Mutations in a minibinder designed against a DUF2017 domain-containing protein

The starting design is a 67-residue minibinder with one strand and three helices. Its strand pairs with the target's N-terminal strand, its first helix lies across a helical surface, and its other helices touch the flanks. The target is a DUF2017 domain-containing protein from a Verrucomicrobiales bacterium, possibly a single domain of it. All structures and statements about binding here come from computation, not experiment.

Target sequence: MRFLKNEDSWSLDALTPAEWQLIEELPGIAAGEGFRPASRERLFPSPFDTSTLADEDTLSHVDDWEEFVKPDLESTFSQSRDIVKEDLSGVRNLSPEEMPEIDAFEWLGENLELKRVDVPVEHTEPWYSVLNQARLLMNEEYGLADAEDRAIAQSEGIHSIDQDRVLLLAQYELYSVLQSILIESIMDL

Starting binder sequence: LIILYDSNGASRFERYFIVFGVSEQLEQNGIITEEDFDEIMDEADEYMDENPESDLLEVLEIIKKFL

Backbone model:
């Protein structure tokens, strides 16, 4: 994959089948599909601590949060996911003429379908939000920010880590890289 | 047009998964055997262990031996 910046857009270019799979799954992961209810609540943290016996004033503020604030956040997150789904629906295969001039991709391109997604710059904040939603849920469910897996891979090899966990780590790291590029190089903050 | 990132600098987990996905598609298309797939993945893991600073293109070259 290459991340390309244009004047009015950016692109995820030359996506391998594996990279496309990880990107295609993004809106579903951000929606919490297949996640525990407690992990999905990580997207909507109450500003009030209810992990212990709460007083009457704290419980009243939690009720106001759930009635007046949380539904607007849920709607905003859902709209951002819909924008990302729309952009992903525009995915296309590269032609032979569009293949990167890199030796490995030249012979791989003859045997693989590489994909491209073009995103208008106006959709950058929705993509950042959806990447953030996905990373928060994945980390809450699986603890993927844990450096122990990386140390185990260095000392014993990747084969010592469960293959499903290797996939989750790869996906989490890809989303983290994309989010970093958006905030550092695309968003004027 | 500016290139802000490419997968040649991808993490070890990403490199492994990209090699896995490429090799799986080649096997499904009948270009390599299931035995070739298993050997590619073993060689890629060993190569990355011996060469922790390797990039994606170096690991992808392993697949070329089986074509």
């Amino acid at each position: 994959m290459r991340f390309l910046k244009n004047e009015d857009s950016w692109s995820l270019d030359a996506l391998t089948p594996a990279e496309w799979q990880l990107i295609e799954e993004l809106p579903g992961i951000a929606a919490g599909e297949g996640f525990r209810p407690a992990s999905r609540e990580r997207l909507f943290p109450s500003p009030f601590d209810t992990s212990t016996l709460a007083d009457e004033d704290t419980l009243s503020h939690v009720d106001d949060w759930e009635e007046f604030v949380k539904p607007d956040l849920e709607s905003t997150f859902s709209q951002s996911r819909d924008i990302v789904k729309e952009d992903l629906s525009g995915v296309r295969n590269l032609s032979p003429e569009e293949m990167p001039e890199i030796d490995a991709f030249e012979w791989l391109g003859e045997n693989l379908e590489l994909k491209r997604v073009d995103v208008p710059v106006e959709h950058t904040e929705p993509w950042y939000s959806v990447l953030n939603q996905a990373r928060l849920l994945m980390n809450e469910e699986y603890g993927l920010a844990d450096a122990e897996d990386r140390a185990i891979a260095q000392s014993e090899g990747i084969h010592s880590i469960d293959q499903d966990r290797v996939l989750l780590l790869a996906q989490y790291e890809l989303y983290s890289v994309l989010q970093s590029i958006l905030i550092e190089s695309i968003m004027d903050l | 047009l500016i290139i802000l990132y490419d997968s040649n600098g991808a993490s070890r987990f990403e490199r492994y998964f990209i090699v896995f996905g490429v090799s799986e598609q080649l096997e499904q298309n009948g270009i390599i055997t299931e035995e070739d797939f298993d050997e590619i993945m073993d060689e890629a893991d060993e190569y990355m262990d011996e060469n922790p600073e390797s990039d994606l293109l170096e690991v992808l070259e392993i697949i070329k031996k089986f074509l």

Binder Leu4 and Tyr5 cover target Ile181, while binder Phe13 lies among target Arg150, Ala153, Ile161, Leu169, Ala170 and Glu173. The third helix meets target Trp107. Mutations are always in the binder, and each mutant is compared with the template, the best design so far.

The p.Arg12Met mutant comes out ahead in the prediction and becomes the template. Arginine hydrogen-bonds to the backbone of target Ala153 and touches Ile158, whereas methionine rests against Ala153 and Gln154. An uncharged side chain may suit this patch, which lies close to target Arg150.

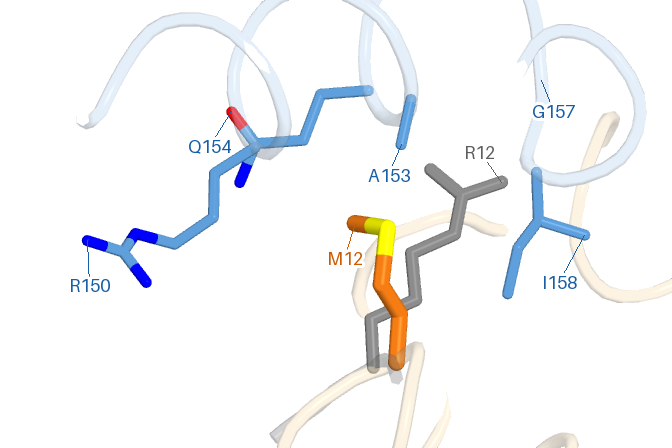
The p.Arg12Met site with target Arg150, Ala153, Gln154 and Ile158, showing the old side chain in gray, the new in orange and target residues in blue. Dashes in these pictures mark polar contacts in a single prediction; the discussion ignores those that don't recur across predictions.

With p.Asp6Lys, p.Phe13Tyr and p.Asp49Thr, the modelled interface deteriorates sharply. Lys6 gains a salt bridge to target Asp103, but Thr49 lacks the aspartate's hydrogen bonds to target Ile158 and His159. Tyr13 bonds to the backbone of target Asp149 and Arg150 while losing Ala153. Its hydroxyl may fit poorly in this largely nonpolar pocket, although no mutation is isolated.

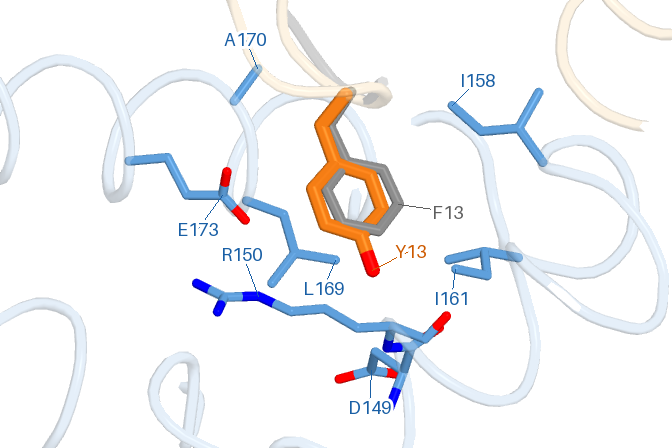
The p.Phe13Tyr site with target Asp149, Arg150, Leu169 and Glu173.

The p.Ile3Val mutant is level with the template in the prediction and is not retained. The shorter strand residue still touches target Leu4 and adds Arg2, so isoleucine's extra carbon seems dispensable.

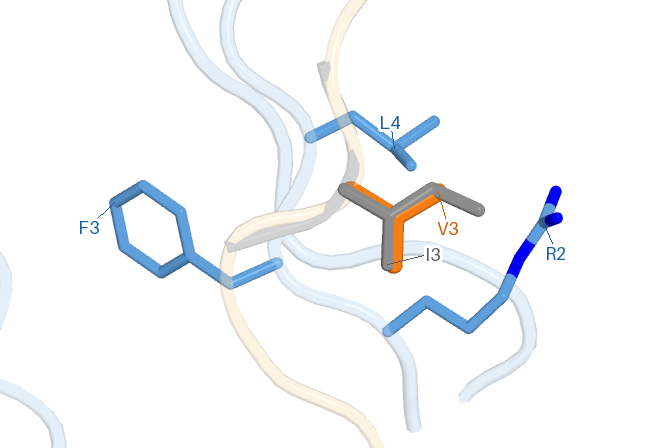
The p.Ile3Val site with target Arg2, Phe3 and Leu4.

Combining p.Glu14Phe, p.Gln25Ile and p.Glu53Asn gives a poorer predicted binder. Phe14 removes a negative charge beside target Glu173 and reaches Glu19, but binder Ser7 loses its hydrogen bond to that residue. The ring may be too bulky here. Ile25 keeps the contacts with target Pro17 and Leu112, and position 53 has no stable partner in either form.

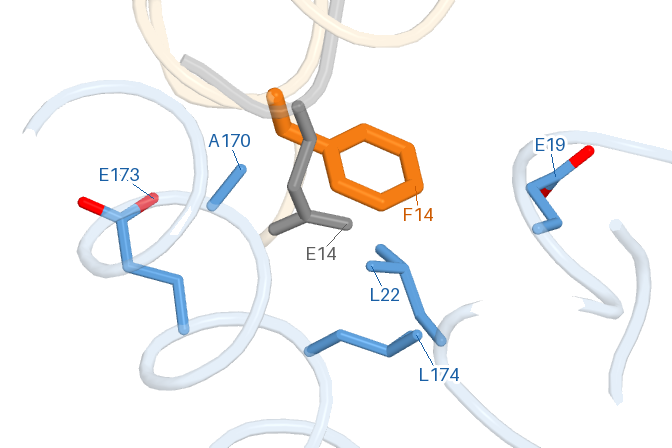
The p.Glu14Phe site with target Glu19, Ala170, Glu173 and Leu174.

A mutant carrying p.Ile3Gln and p.Ile63Gln is less likely to bind, by the model. Gln3 adds a hydrogen bond to target Arg2, and Gln63 stays against target Trp107, but binder Val22, Leu26 and Ile31 lose contacts. Polar amides may be poorer partners than isoleucine for target Leu4 or Trp107.

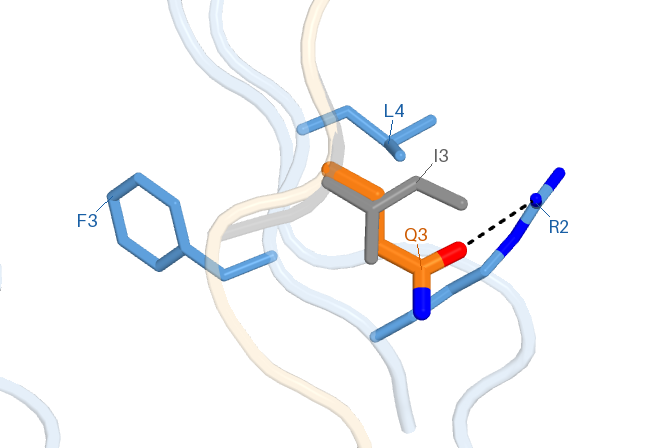
The p.Ile3Gln site with target Arg2, Phe3 and Leu4.

With p.Ile3Val and p.Glu14Leu, the modelled interface improves, and both enter the template. Val3 still meets target Leu4 and was neutral alone, which points to Leu14. Like the glutamate, it touches target Ala170, Glu173 and Leu174, so it probably relieves repulsion from Glu173 without adding a ring's bulk.

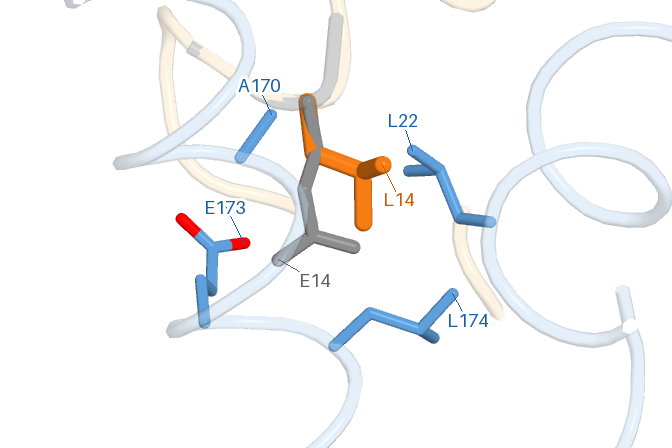
The p.Glu14Leu site with target Leu22, Ala170, Glu173 and Leu174.

The pair p.Phe13Leu and p.Ile18His comes out behind in the prediction. Of the broad pocket that phenylalanine fills, Leu13 reaches only target Leu169. His18 keeps target Glu19 but loses Thr16. An underfilled pocket is a plausible cause, though the two effects cannot be separated.

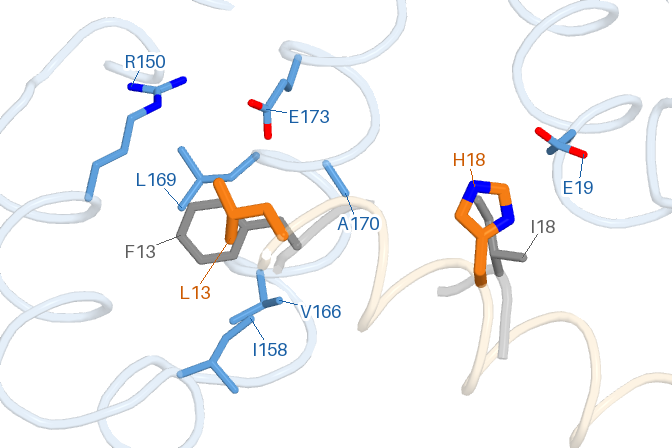
The p.Phe13Leu and p.Ile18His sites with target Glu19, Arg150, Leu169 and Ala170.

Together, p.Ile2Met, p.Leu14Ala and p.Asp45Leu leave predicted binding about the same, and the template stands. Met2 preserves the backbone bond to target Lys5. Ala14 gives up nearly all of leucine's contacts, while Leu45 settles against target Ile158 and His159, which the aspartate only grazed. Loss and gain may cancel, or shedding the charge at position 14 may matter more than filling the space.

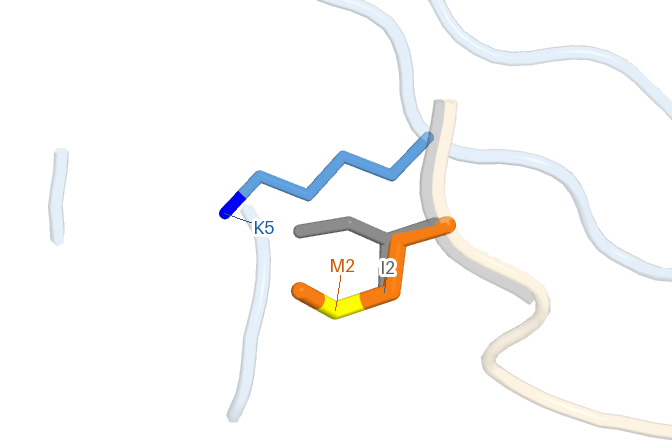
The p.Ile2Met site with target Lys5.

The mutant with p.Tyr5Leu, p.Tyr16Leu and p.Glu61Lys is a far poorer predicted binder. Leu5 loses target Ile181, and the strand pairing slips by a residue: target Lys5 now bonds to binder Leu1 instead of Ile2, and target Met1 to Leu5. Leu16 still meets target Ile158, and position 61 remains peripheral. This suggests, without proving, that the Tyr5 ring holds the strand in register.

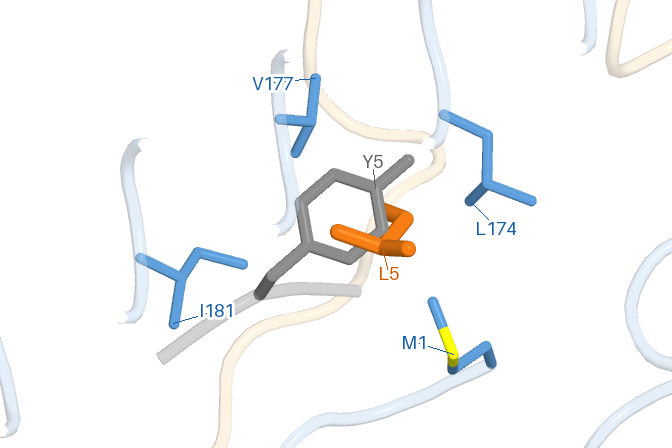
The p.Tyr5Leu site with target Met1, Val177 and Ile181, with the old binder laid onto the new pose.

On its own, p.Ile2Val makes no appreciable difference to the modelled interface and is set aside. The bond to target Lys5 uses the backbone, which valine supplies equally well.

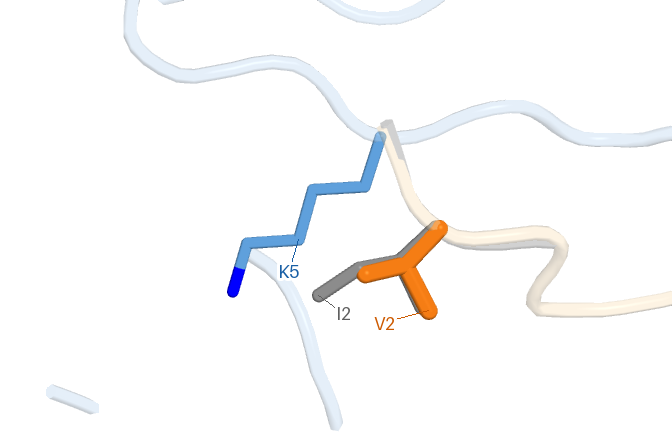
The p.Ile2Val site with target Lys5.

With p.Leu1Ser, p.Ile2Glu and p.Asp49Gln, the design is more likely to bind, by the model, and all three are carried forward. Ser1 largely withdraws from target Leu4, and Glu2 keeps the strand pairing. Gln49 exchanges contacts with target Gly157, Ile158 and His159 for a hydrogen bond to the Ser155 backbone, while binder Asp45 engages Gly157 and Ile158. The longer amide may fit this edge better, but its contribution is not isolated.

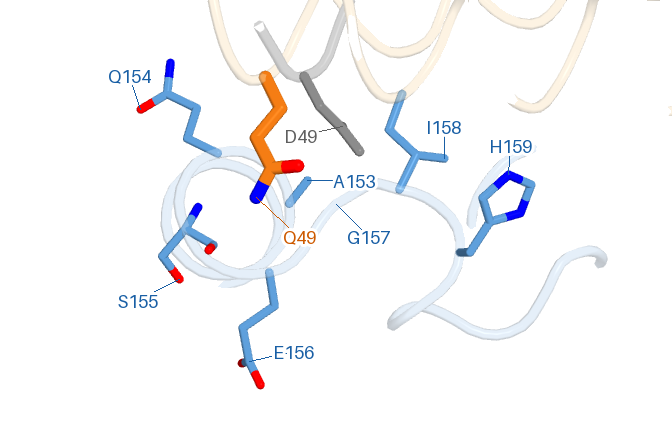
The p.Asp49Gln site with target Ser155, Gly157, Ile158 and His159.

The p.Asp45Gly mutant comes out even in the prediction, so aspartate stays. Glycine forfeits the hydrogen bonds to target Ile158 and His159, but binder Tyr16 and the Met41 backbone take up contact with His159, perhaps compensating.

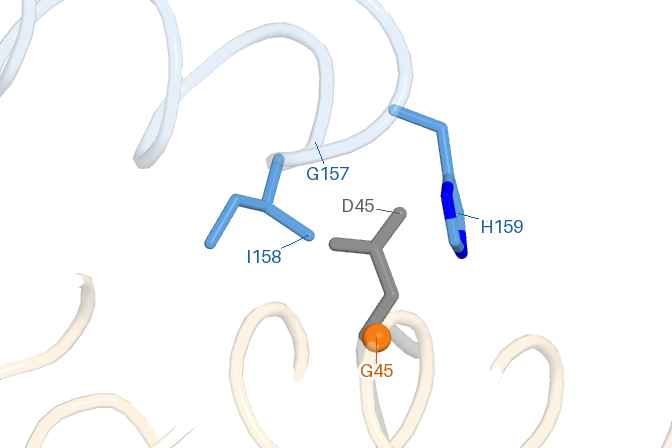
The p.Asp45Gly site with target Gly157, Ile158 and His159.

Predicted binding is also essentially unchanged by p.Glu2Ser, which is not kept. The backbone bond to target Lys5 persists, suggesting that the glutamate's charge contributed little to the earlier gain.

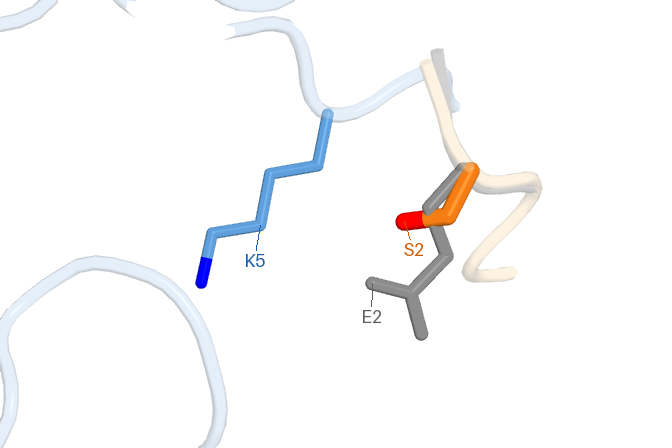
The p.Glu2Ser site with target Lys5.

The p.Leu67Ile mutant is neither a better nor a poorer predicted binder, and leucine remains. Either isomer offers a nonpolar surface to target Trp107 at the binder's C-terminus.

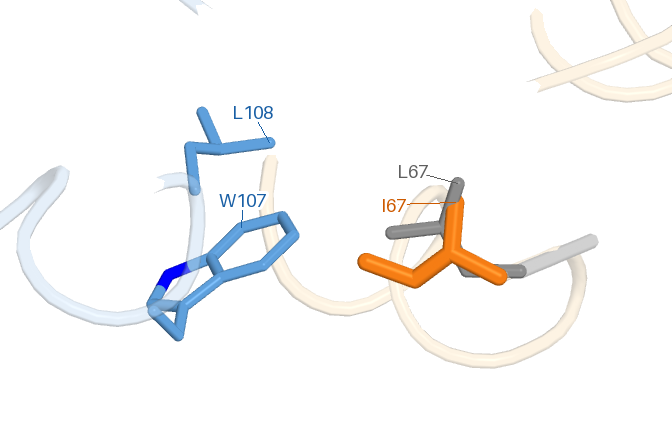
The p.Leu67Ile site with target Trp107 and Leu108.

The combination of p.Ser1Ala, p.Met12Phe and p.Phe17Met comes out ahead in the prediction and becomes the template. Ala1 remains at the margin. Phe12 keeps methionine's contacts with target Arg150, Ala153 and Gln154 and adds Ile158. Met17 leaves target Ala18 and Leu22 for Val166, retaining Leu167 and Ala170. Better nonpolar packing along the first helix is plausible, though neither mutation can be credited alone.

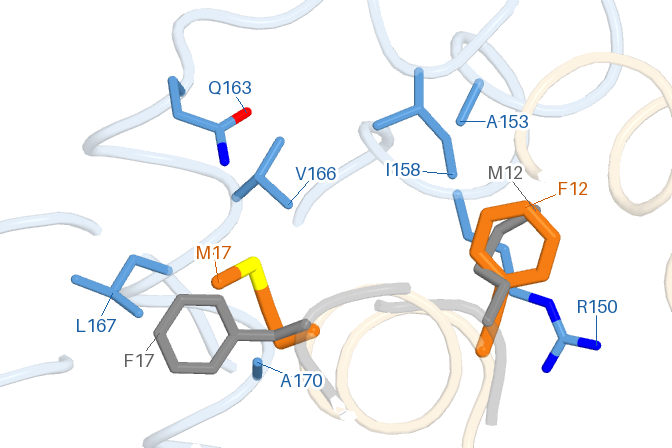
The p.Phe17Met and p.Met12Phe sites with target Arg150, Ile158, Val166 and Leu167.

This mutant is the best overall and a far better predicted binder than the start, with a confidently modelled interface. It carries p.Leu1Ala, p.Ile2Glu, p.Ile3Val, p.Arg12Phe, p.Glu14Leu, p.Phe17Met and p.Asp49Gln.

Final binder sequence: AEVLYDSNGASFFLRYMIVFGVSEQLEQNGIITEEDFDEIMDEADEYMQENPESDLLEVLEIIKKFL

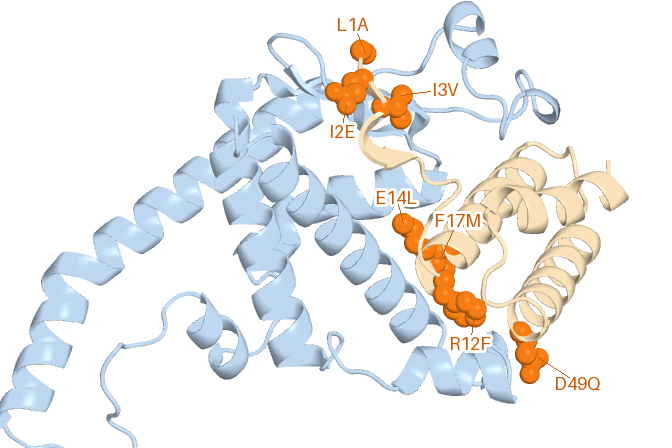
The final complex, with the target in pale blue, the binder in pale orange and side chains that differ from the start as orange spheres.

Against this target, the predictions favor a strand held in register, with binder Leu4 and Tyr5 over target Ile181, beside a helix with a nonpolar face. That face works best with Phe13 filling the pocket around target Leu169, methionine or phenylalanine at position 12, and a modest uncharged residue such as leucine at 14 beside target Glu173. Met17 and Gln49 belong to improved combinations, and aliphatic side chains appear to suit target Leu4 and Trp107. Binder positions 2 and 45 tolerate varied residues.

The predictions disfavor arginine at binder position 12 and glutamate at 14. On evidence from combined mutations only, they also argue against replacing Tyr5 or Phe13, placing a ring at 14, or putting glutamine at both 3 and 63.